Side-chain changes in a minibinder against adenylate kinase

The target was adenylate kinase from Hydrogenovibrio crunogenus.

Target sequence: MKFILLGAPGAGKGTQAQFLTKEFNIPQISTGDMLRAAIKAQTPMGKMAKEFMDAGKLVTDEIIIGLVKDRIAEPDCANGFLLDGFPRTVPQADALKAAGVEIDAVIEIDVPDSEIVNRMAGRRVHPASGRTYHITYNPPKVDDKDNETGDDLIQREDDKAEVVLDRLKVYHEQTAPLIGYYKAEAEKNDQLKYIQVDGTQPIDTVEKSILSALK

Starting binder sequence: GEEEFYRKRYGMSKKNFEKLYEFQSKNMKAYLKAGLSSEQIFEAMEKQAKEEEVYSGTMLMKILFILAKSKDKELKKLAREILKGLGINVKDD

The predicted pose of the binder on its target:
Amino acid sequence: MKFILLGAPGAGKGTQAQFLTKEFNIPQISTGDMLRAAIKAQTPMGKMAKEFMDAGKLVTDEIIIGLVKDRIAEPDCANGFLLDGFPRTVPQADALKAAGVEIDAVIEIDVPDSEIVNRMAGRRVHPASGRTYHITYNPPKVDDKDNETGDDLIQREDDKAEVVLDRLKVYHEQTAPLIGYYKAEAEKNDQLKYIQVDGTQPIDTVEKSILSALK
Amino acid sequence: GEEEFYRKRYGMSKKNFEKLYEFQSKNMKAYLKAGLSSEQIFEAMEKQAKEEEVYSGTMLMKILFILAKSKDKELKKLAREILKGLGINVKDD
């Protein structure tokens, strides 16, 4: 199974990615991980990417696609993969298709903006460990303290409610064309499913909804 | 044009890119104040990029290159340390 996940900040995409990777025995593939691995392995695409980066230049979409193709050819992708953070634009989606990278399902985790604001504005993070808390849904034992270390928790600047609203506007502007693209592709191609699930439901309900829609 | 480049590459306007760059700069300063190493800060930023559609690995790299030439000496040093840990040596002008 070959997946793309879509979801606003705080929609639960990370949780569902962990579920899908375990359920289907597939890796989650990110741009950063691929780039670092290819550079360390000194692959042709990794060497090309390093040359751009040493010169202070941005890695092109052609290099990213080459990295994706190299990565999905590895043995751990035999059962498929989950692409994370790529494509993010219609031109990138077209390039992925043109390169012959097949996708079985695009899964959108849908959560209302007001619920996203609640989730993000209440979030607190222990920076050193990455442990997260929520002042209402999962509070720490001692206010503003990490349960394991006693270190101070922080609220990220971009988790403040007014900033989250701006981030949601950017997400919707970025994602709306991509949603339209993949919905249209799914109408033309019986092998591709576009699936929307209600991300406000309990985690296990969302998981069951995804599996049911994949049947 | 420049606006079309940002939309094709990042899926957002230049103005929106600059807002997100500003938020990340503030987060990086907060992480430094919290005592995180450059490796821990990069991991936090990359975790955010993996969890949130707005940021991509290429956008994160662009932010680091901008900061590596920043007038803010603290962020400049941090960005260069992160890039060096990734095997990238940014030359002085």

All structures, and all judgments of whether a change strengthened, weakened or maintained binding, were computed rather than measured.

The first design made the change E51R in the starting binder, which served as the reference until a design outranked it. E51, in helix 3, only grazed target K13 and R123. The design ranked lower, and the model could not place it on the target with confidence. Arginine probably suffered from bringing a positive charge toward two basic residues. E51 was retained.

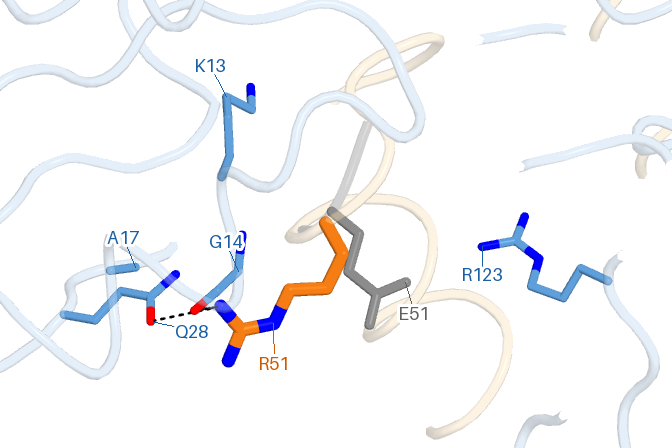
E51R near target K13, G14 and R123, with the old side chain in gray, the new one in orange and target residues in blue. These views use one predicted model apiece and draw its polar contacts as dashes; the discussion ignores those that don't recur across predictions.

Y55Q altered the loop after helix 3, where the tyrosine made marginal contact with target R88 and D158. Computed binding went down, and the change was dropped. No reliable complex was obtained, and the faint contacts of Y55 did not explain the loss. A large aromatic side chain may have helped to shape the binder's own loop.

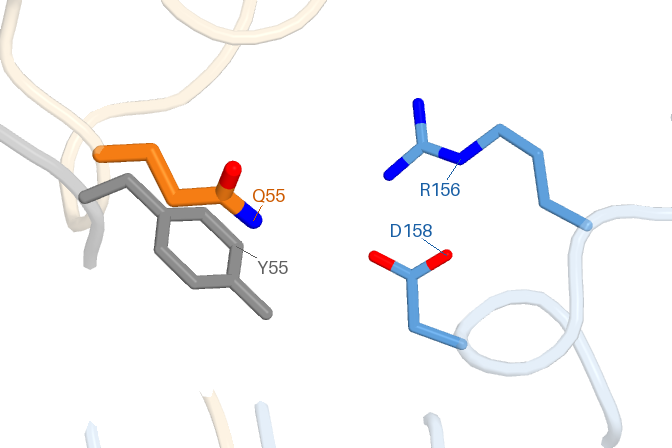
Y55Q beside target R156 and D158.

Q48E+E52P changed helix 3 and the same loop together. Q48 lay against target R156 and hydrogen bonded to target D158. E52 touched target P9 and formed salt bridges with target R123, R156 and R167, while also lying near the acidic D158. The calculation disfavored the pair, which gave no dependable pose and was not kept. Proline removed the carboxylate that had paired with the arginines, and glutamate at 48 could have been repelled by D158. Either change might have been responsible.

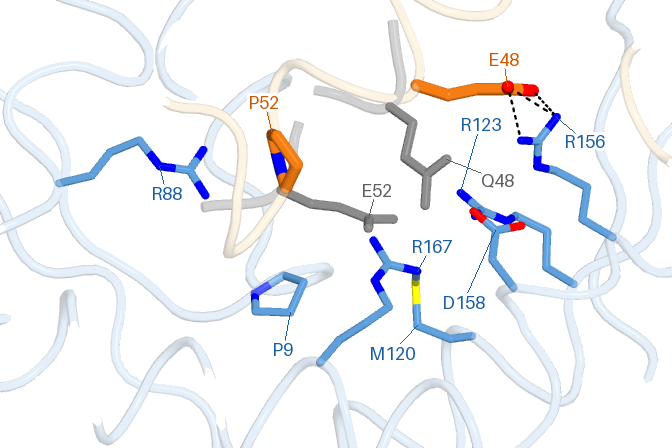
Q48E+E52P among target P9, R123, R156, D158 and R167.

In helix 1, R7S replaced an arginine that just reached target T89. The ranking was essentially unchanged, and R7 stayed. Serine made a similarly faint contact, suggesting that this position contributed little. Elsewhere, the model lost the contacts of binder Y10 with target Q174 and binder A34 with target P127, at no evident net cost.

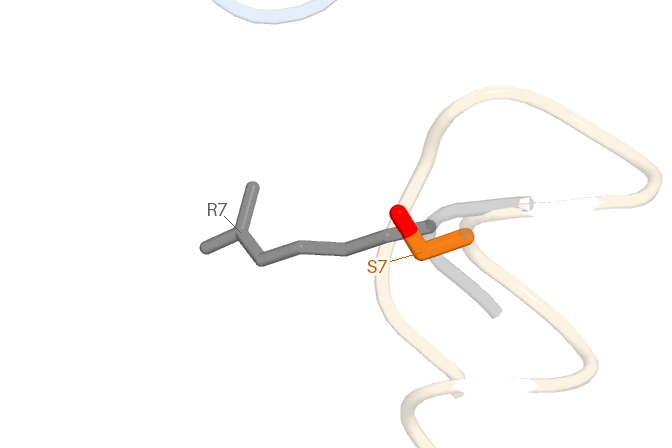
R7S, with no target residue close enough to be drawn.

F23V reduced the size of a helix 2 residue that rested on target D158 and V163. This design came out ahead in the prediction and became the reference. Valine kept both contacts and added target E157. Binder E52 no longer lay close to the like charge of target D158, although hydrogen bonds from binder Y10 and N16 to target Q174 and E173 were lost. A compact nonpolar side chain probably fitted this partly acidic surface better than a phenyl ring.

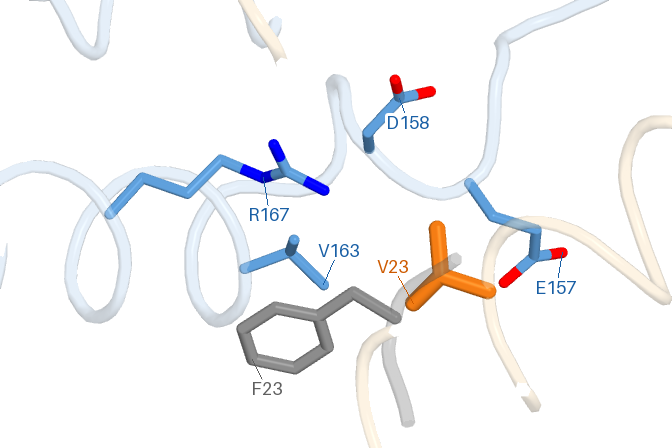
F23V against target E157, D158, V163 and R167.

The next design carried Y31F+K47H. Y31, in helix 2, contacted target P127 and I154 and hydrogen bonded to target R156, while K47, in helix 3, hydrogen bonded to the backbone of target G130. By the model, the design was less likely to bind, and it was set aside. F31 retained only the contact with I154, and H47 found no consistent partner. Removing the tyrosine hydroxyl and losing the reach of lysine were both plausible causes, but their effects were not separated.

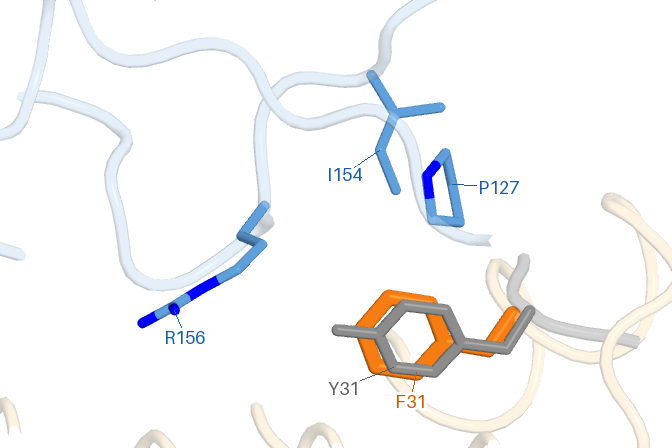
Y31F with target P127, I154 and R156.

R9G removed a helix 1 side chain that, in the model of the reference, only brushed target L58. Computed binding stayed about level, and R9 was retained. Glycine lay at the edge of contact with target V59 and D61, and binder Y31 lost its packing against target P127. R9 had formed a salt bridge with D61 in the starting complex, but that pairing varied between models and appeared dispensable.

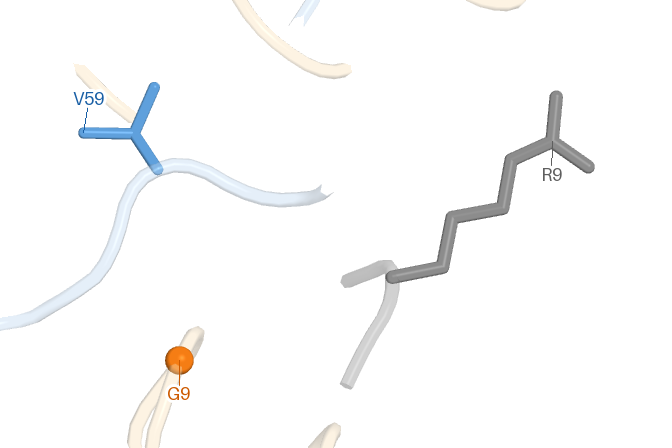
R9G near target V59, with the old binder laid onto the new pose.

I88F enlarged a residue in the binder's C-terminal loop that leaned on target I39. The design came out even with the reference in the prediction and was not adopted. Phenylalanine kept that contact and also reached target K50 and M53. The site seemed to have room for a ring without rewarding the extra surface.

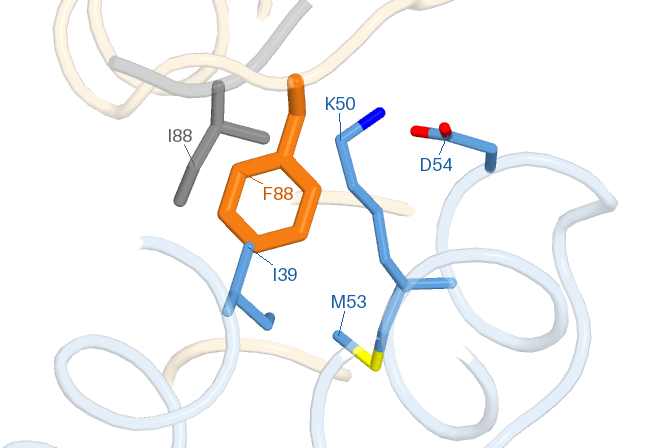
I88F beside target I39, K50, M53 and D54.

V54S+K62D combined a change in the loop after helix 3 with one in helix 4. V54 sat against target D158 and R167 and hydrogen bonded to the latter through its backbone, whereas K62 scarcely met target L58. The calculation favored this design, and both changes were carried forward. S54 hydrogen bonded to R167, and D62 settled against L58. Binder Y10 regained its backbone bond to target Q174 and binder S56 met target G85, while binder M61 lost contact with target L35. A small polar residue may have suited the charged surroundings of position 54, but the gain could not be assigned to either change alone.

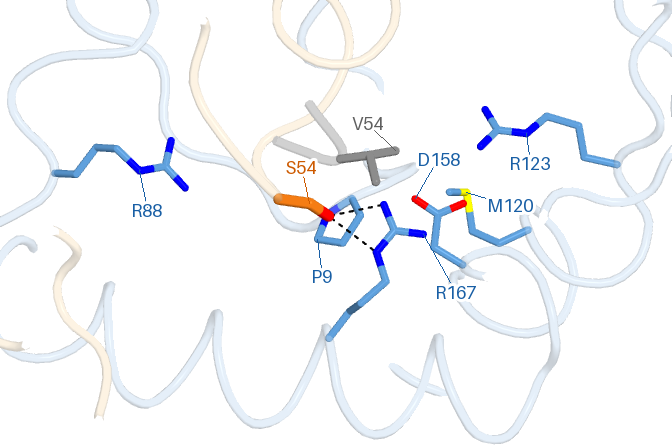
V54S among target P9, R88, R123, D158 and R167.

In E46R+Y55W, the first change reversed the charge of a helix 3 residue that formed a salt bridge with target R36 and lay near the acidic target D33. The second replaced the loop tyrosine, then in slight contact with target R88. The design ranked about the same, leaving the reference as it was. R46 paired with D33 but now faced the like charge of R36, apparently trading one attraction and one repulsion for another of each. W55 remained barely in contact with R88, and binder S54 lost its hydrogen bond to target R167. The result was consistent with a need for aromatic bulk at 55, although the two changes could have offset each other.

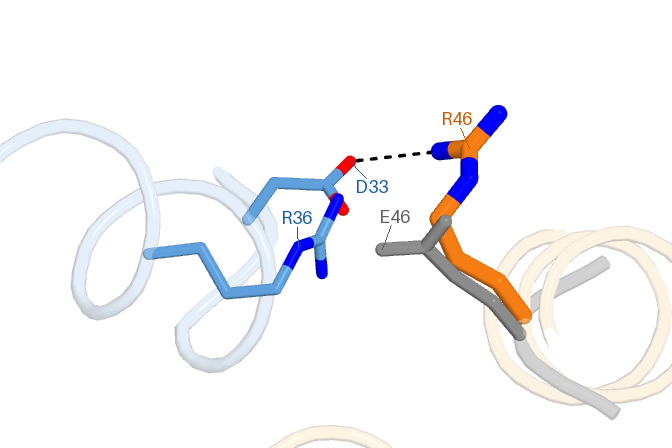
E46R with target D33 and R36.

F65L changed a helix 4 residue whose ring lay on target M53 and G56. Computed binding went up, making this design the new reference. Leucine kept the contact with M53 and engaged target L58 in place of G56. Binder E46 also gained a hydrogen bond to target S30, and the backbones of binder K91 and target D54 became hydrogen bonded. The branched aliphatic side chain probably nested better against the methionine and leucine, and may have let the binder's tail approach more closely.

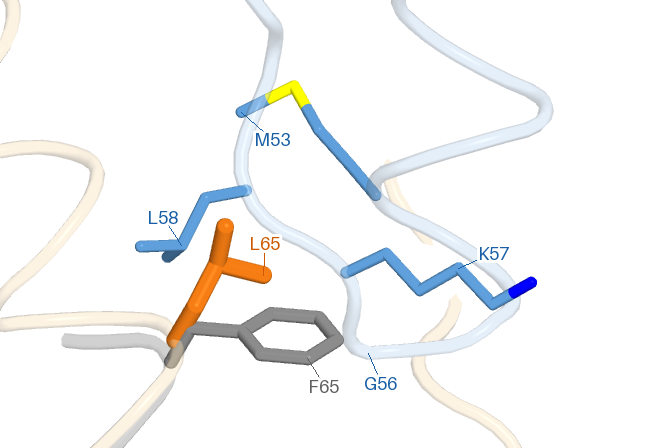
F65L against target M53, G56, K57 and L58.

Within that tail, V90L lengthened a side chain that skimmed target M53, D54 and G56. The prediction showed no clear difference, so V90 was kept. Leucine touched the same residues just as lightly, and binder M61 lost its contact with target M53. The position was probably too peripheral for one more carbon to matter.

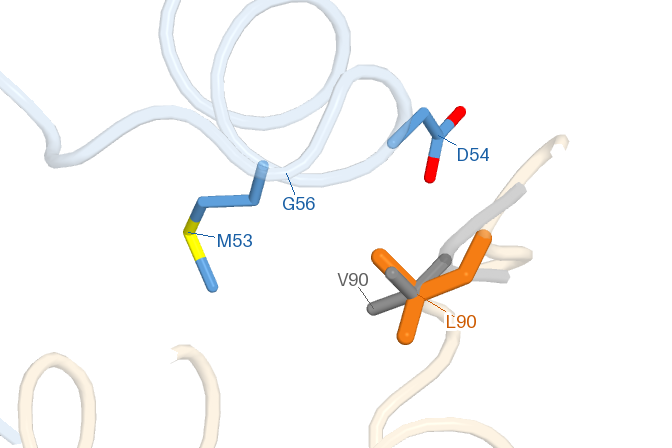
V90L near target M53, D54 and G56.

I88V shortened the nearby isoleucine, which in this reference rested on target M53. By the model, the design was about as likely to bind, and it was not carried forward. Valine preserved the contact. Taken with I88F, this suggested that position 88 accepted nonpolar side chains of quite different sizes.

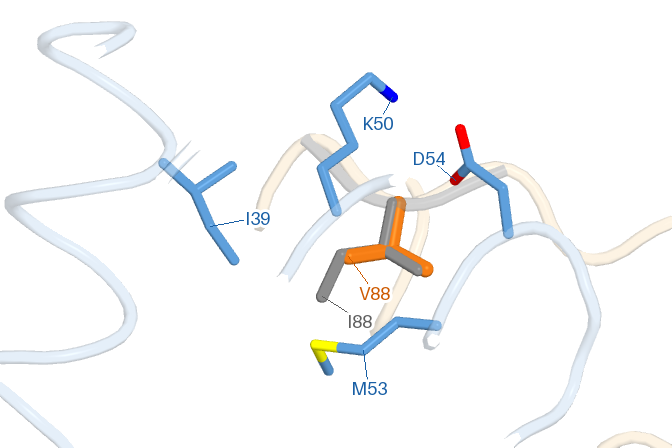
I88V beside target I39, K50, M53 and D54.

E51L placed a nonpolar residue in helix 3, where the glutamate now made glancing contact with target K13 and G14. The calculation neither favored nor disfavored it, and E51 remained. Leucine packed against target K13, G14, A17, Q28 and D84, with backbone hydrogen bonds to K13 and D84, and binder E52 gained a salt bridge with target R88. However, binder E46 and K50 lost their contacts with target S30, and binder Q48 lost its hydrogen bond to target D158, so gains and losses may have cancelled. Since the acid could be removed without penalty, the earlier result with E51R more likely reflected the charge or length of arginine.

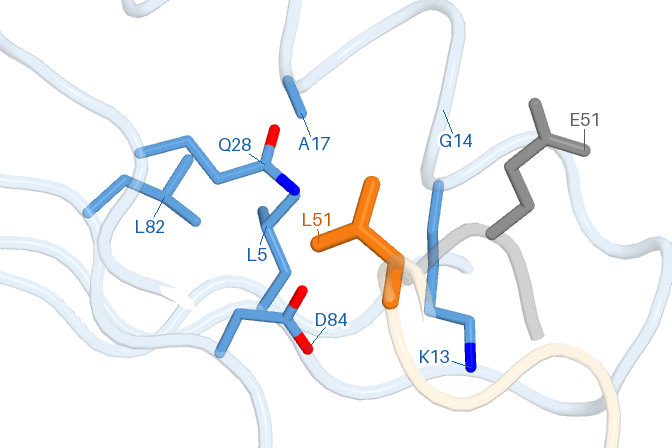
E51L among target K13, G14, A17, Q28 and D84.

N16D converted a helix 2 amide that lay against target V170 into an acid. Predicted binding was little altered, and the reference stood. Aspartate kept the contact but sat near the like charge of target E173, and binder E46 lost its hydrogen bond to target S30. The similar shape probably preserved the packing, with any repulsion too weak to show.

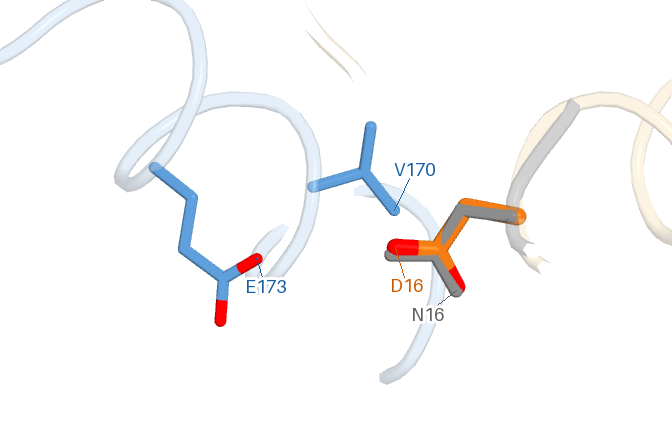
N16D next to target V170 and E173.

The best design overall carried F23V+V54S+K62D+F65L. It ranked far higher than the starting binder, and its interface was predicted with confidence.

Final binder sequence: GEEEFYRKRYGMSKKNFEKLYEVQSKNMKAYLKAGLSSEQIFEAMEKQAKEEESYSGTMLMDILLILAKSKDKELKKLAREILKGLGINVKDD

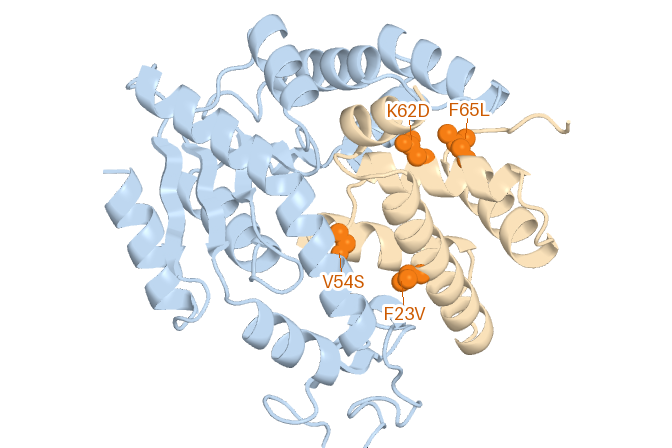
The whole final complex, with the target in pale blue, the binder in pale orange and the side chains that differ from the start as orange spheres.

Overall, the predictions favored a polar center flanked by compact nonpolar contacts. In the final model, acidic binder residues met the target's arginines, E52 pairing with R123, R156 and R167, and E53 with R88. The amides of binder Q24, N27 and Q48 hydrogen bonded to target D158, and binder K50 paired with target D33. Of these binder positions, only 48 and 52 were varied, and only together. On the flanks, the calculation preferred smaller aliphatic residues to phenylalanine: valine at 23, against target E157, D158 and V163, and leucine at 65, against target M53 and L58. Serine at 54 and aspartate at 62 were favored as a pair.

The predictions argued against arginine at binder position 51, against exchanging the aromatic residue at 55 for glutamine, and against Q48E+E52P and Y31F+K47H, both of which replaced side chains making hydrogen bonds or salt bridges. Binder positions 7, 9, 16, 88 and 90 tolerated the changes tried, and added contacts alone, as with I88F and E51L, did not raise computed binding.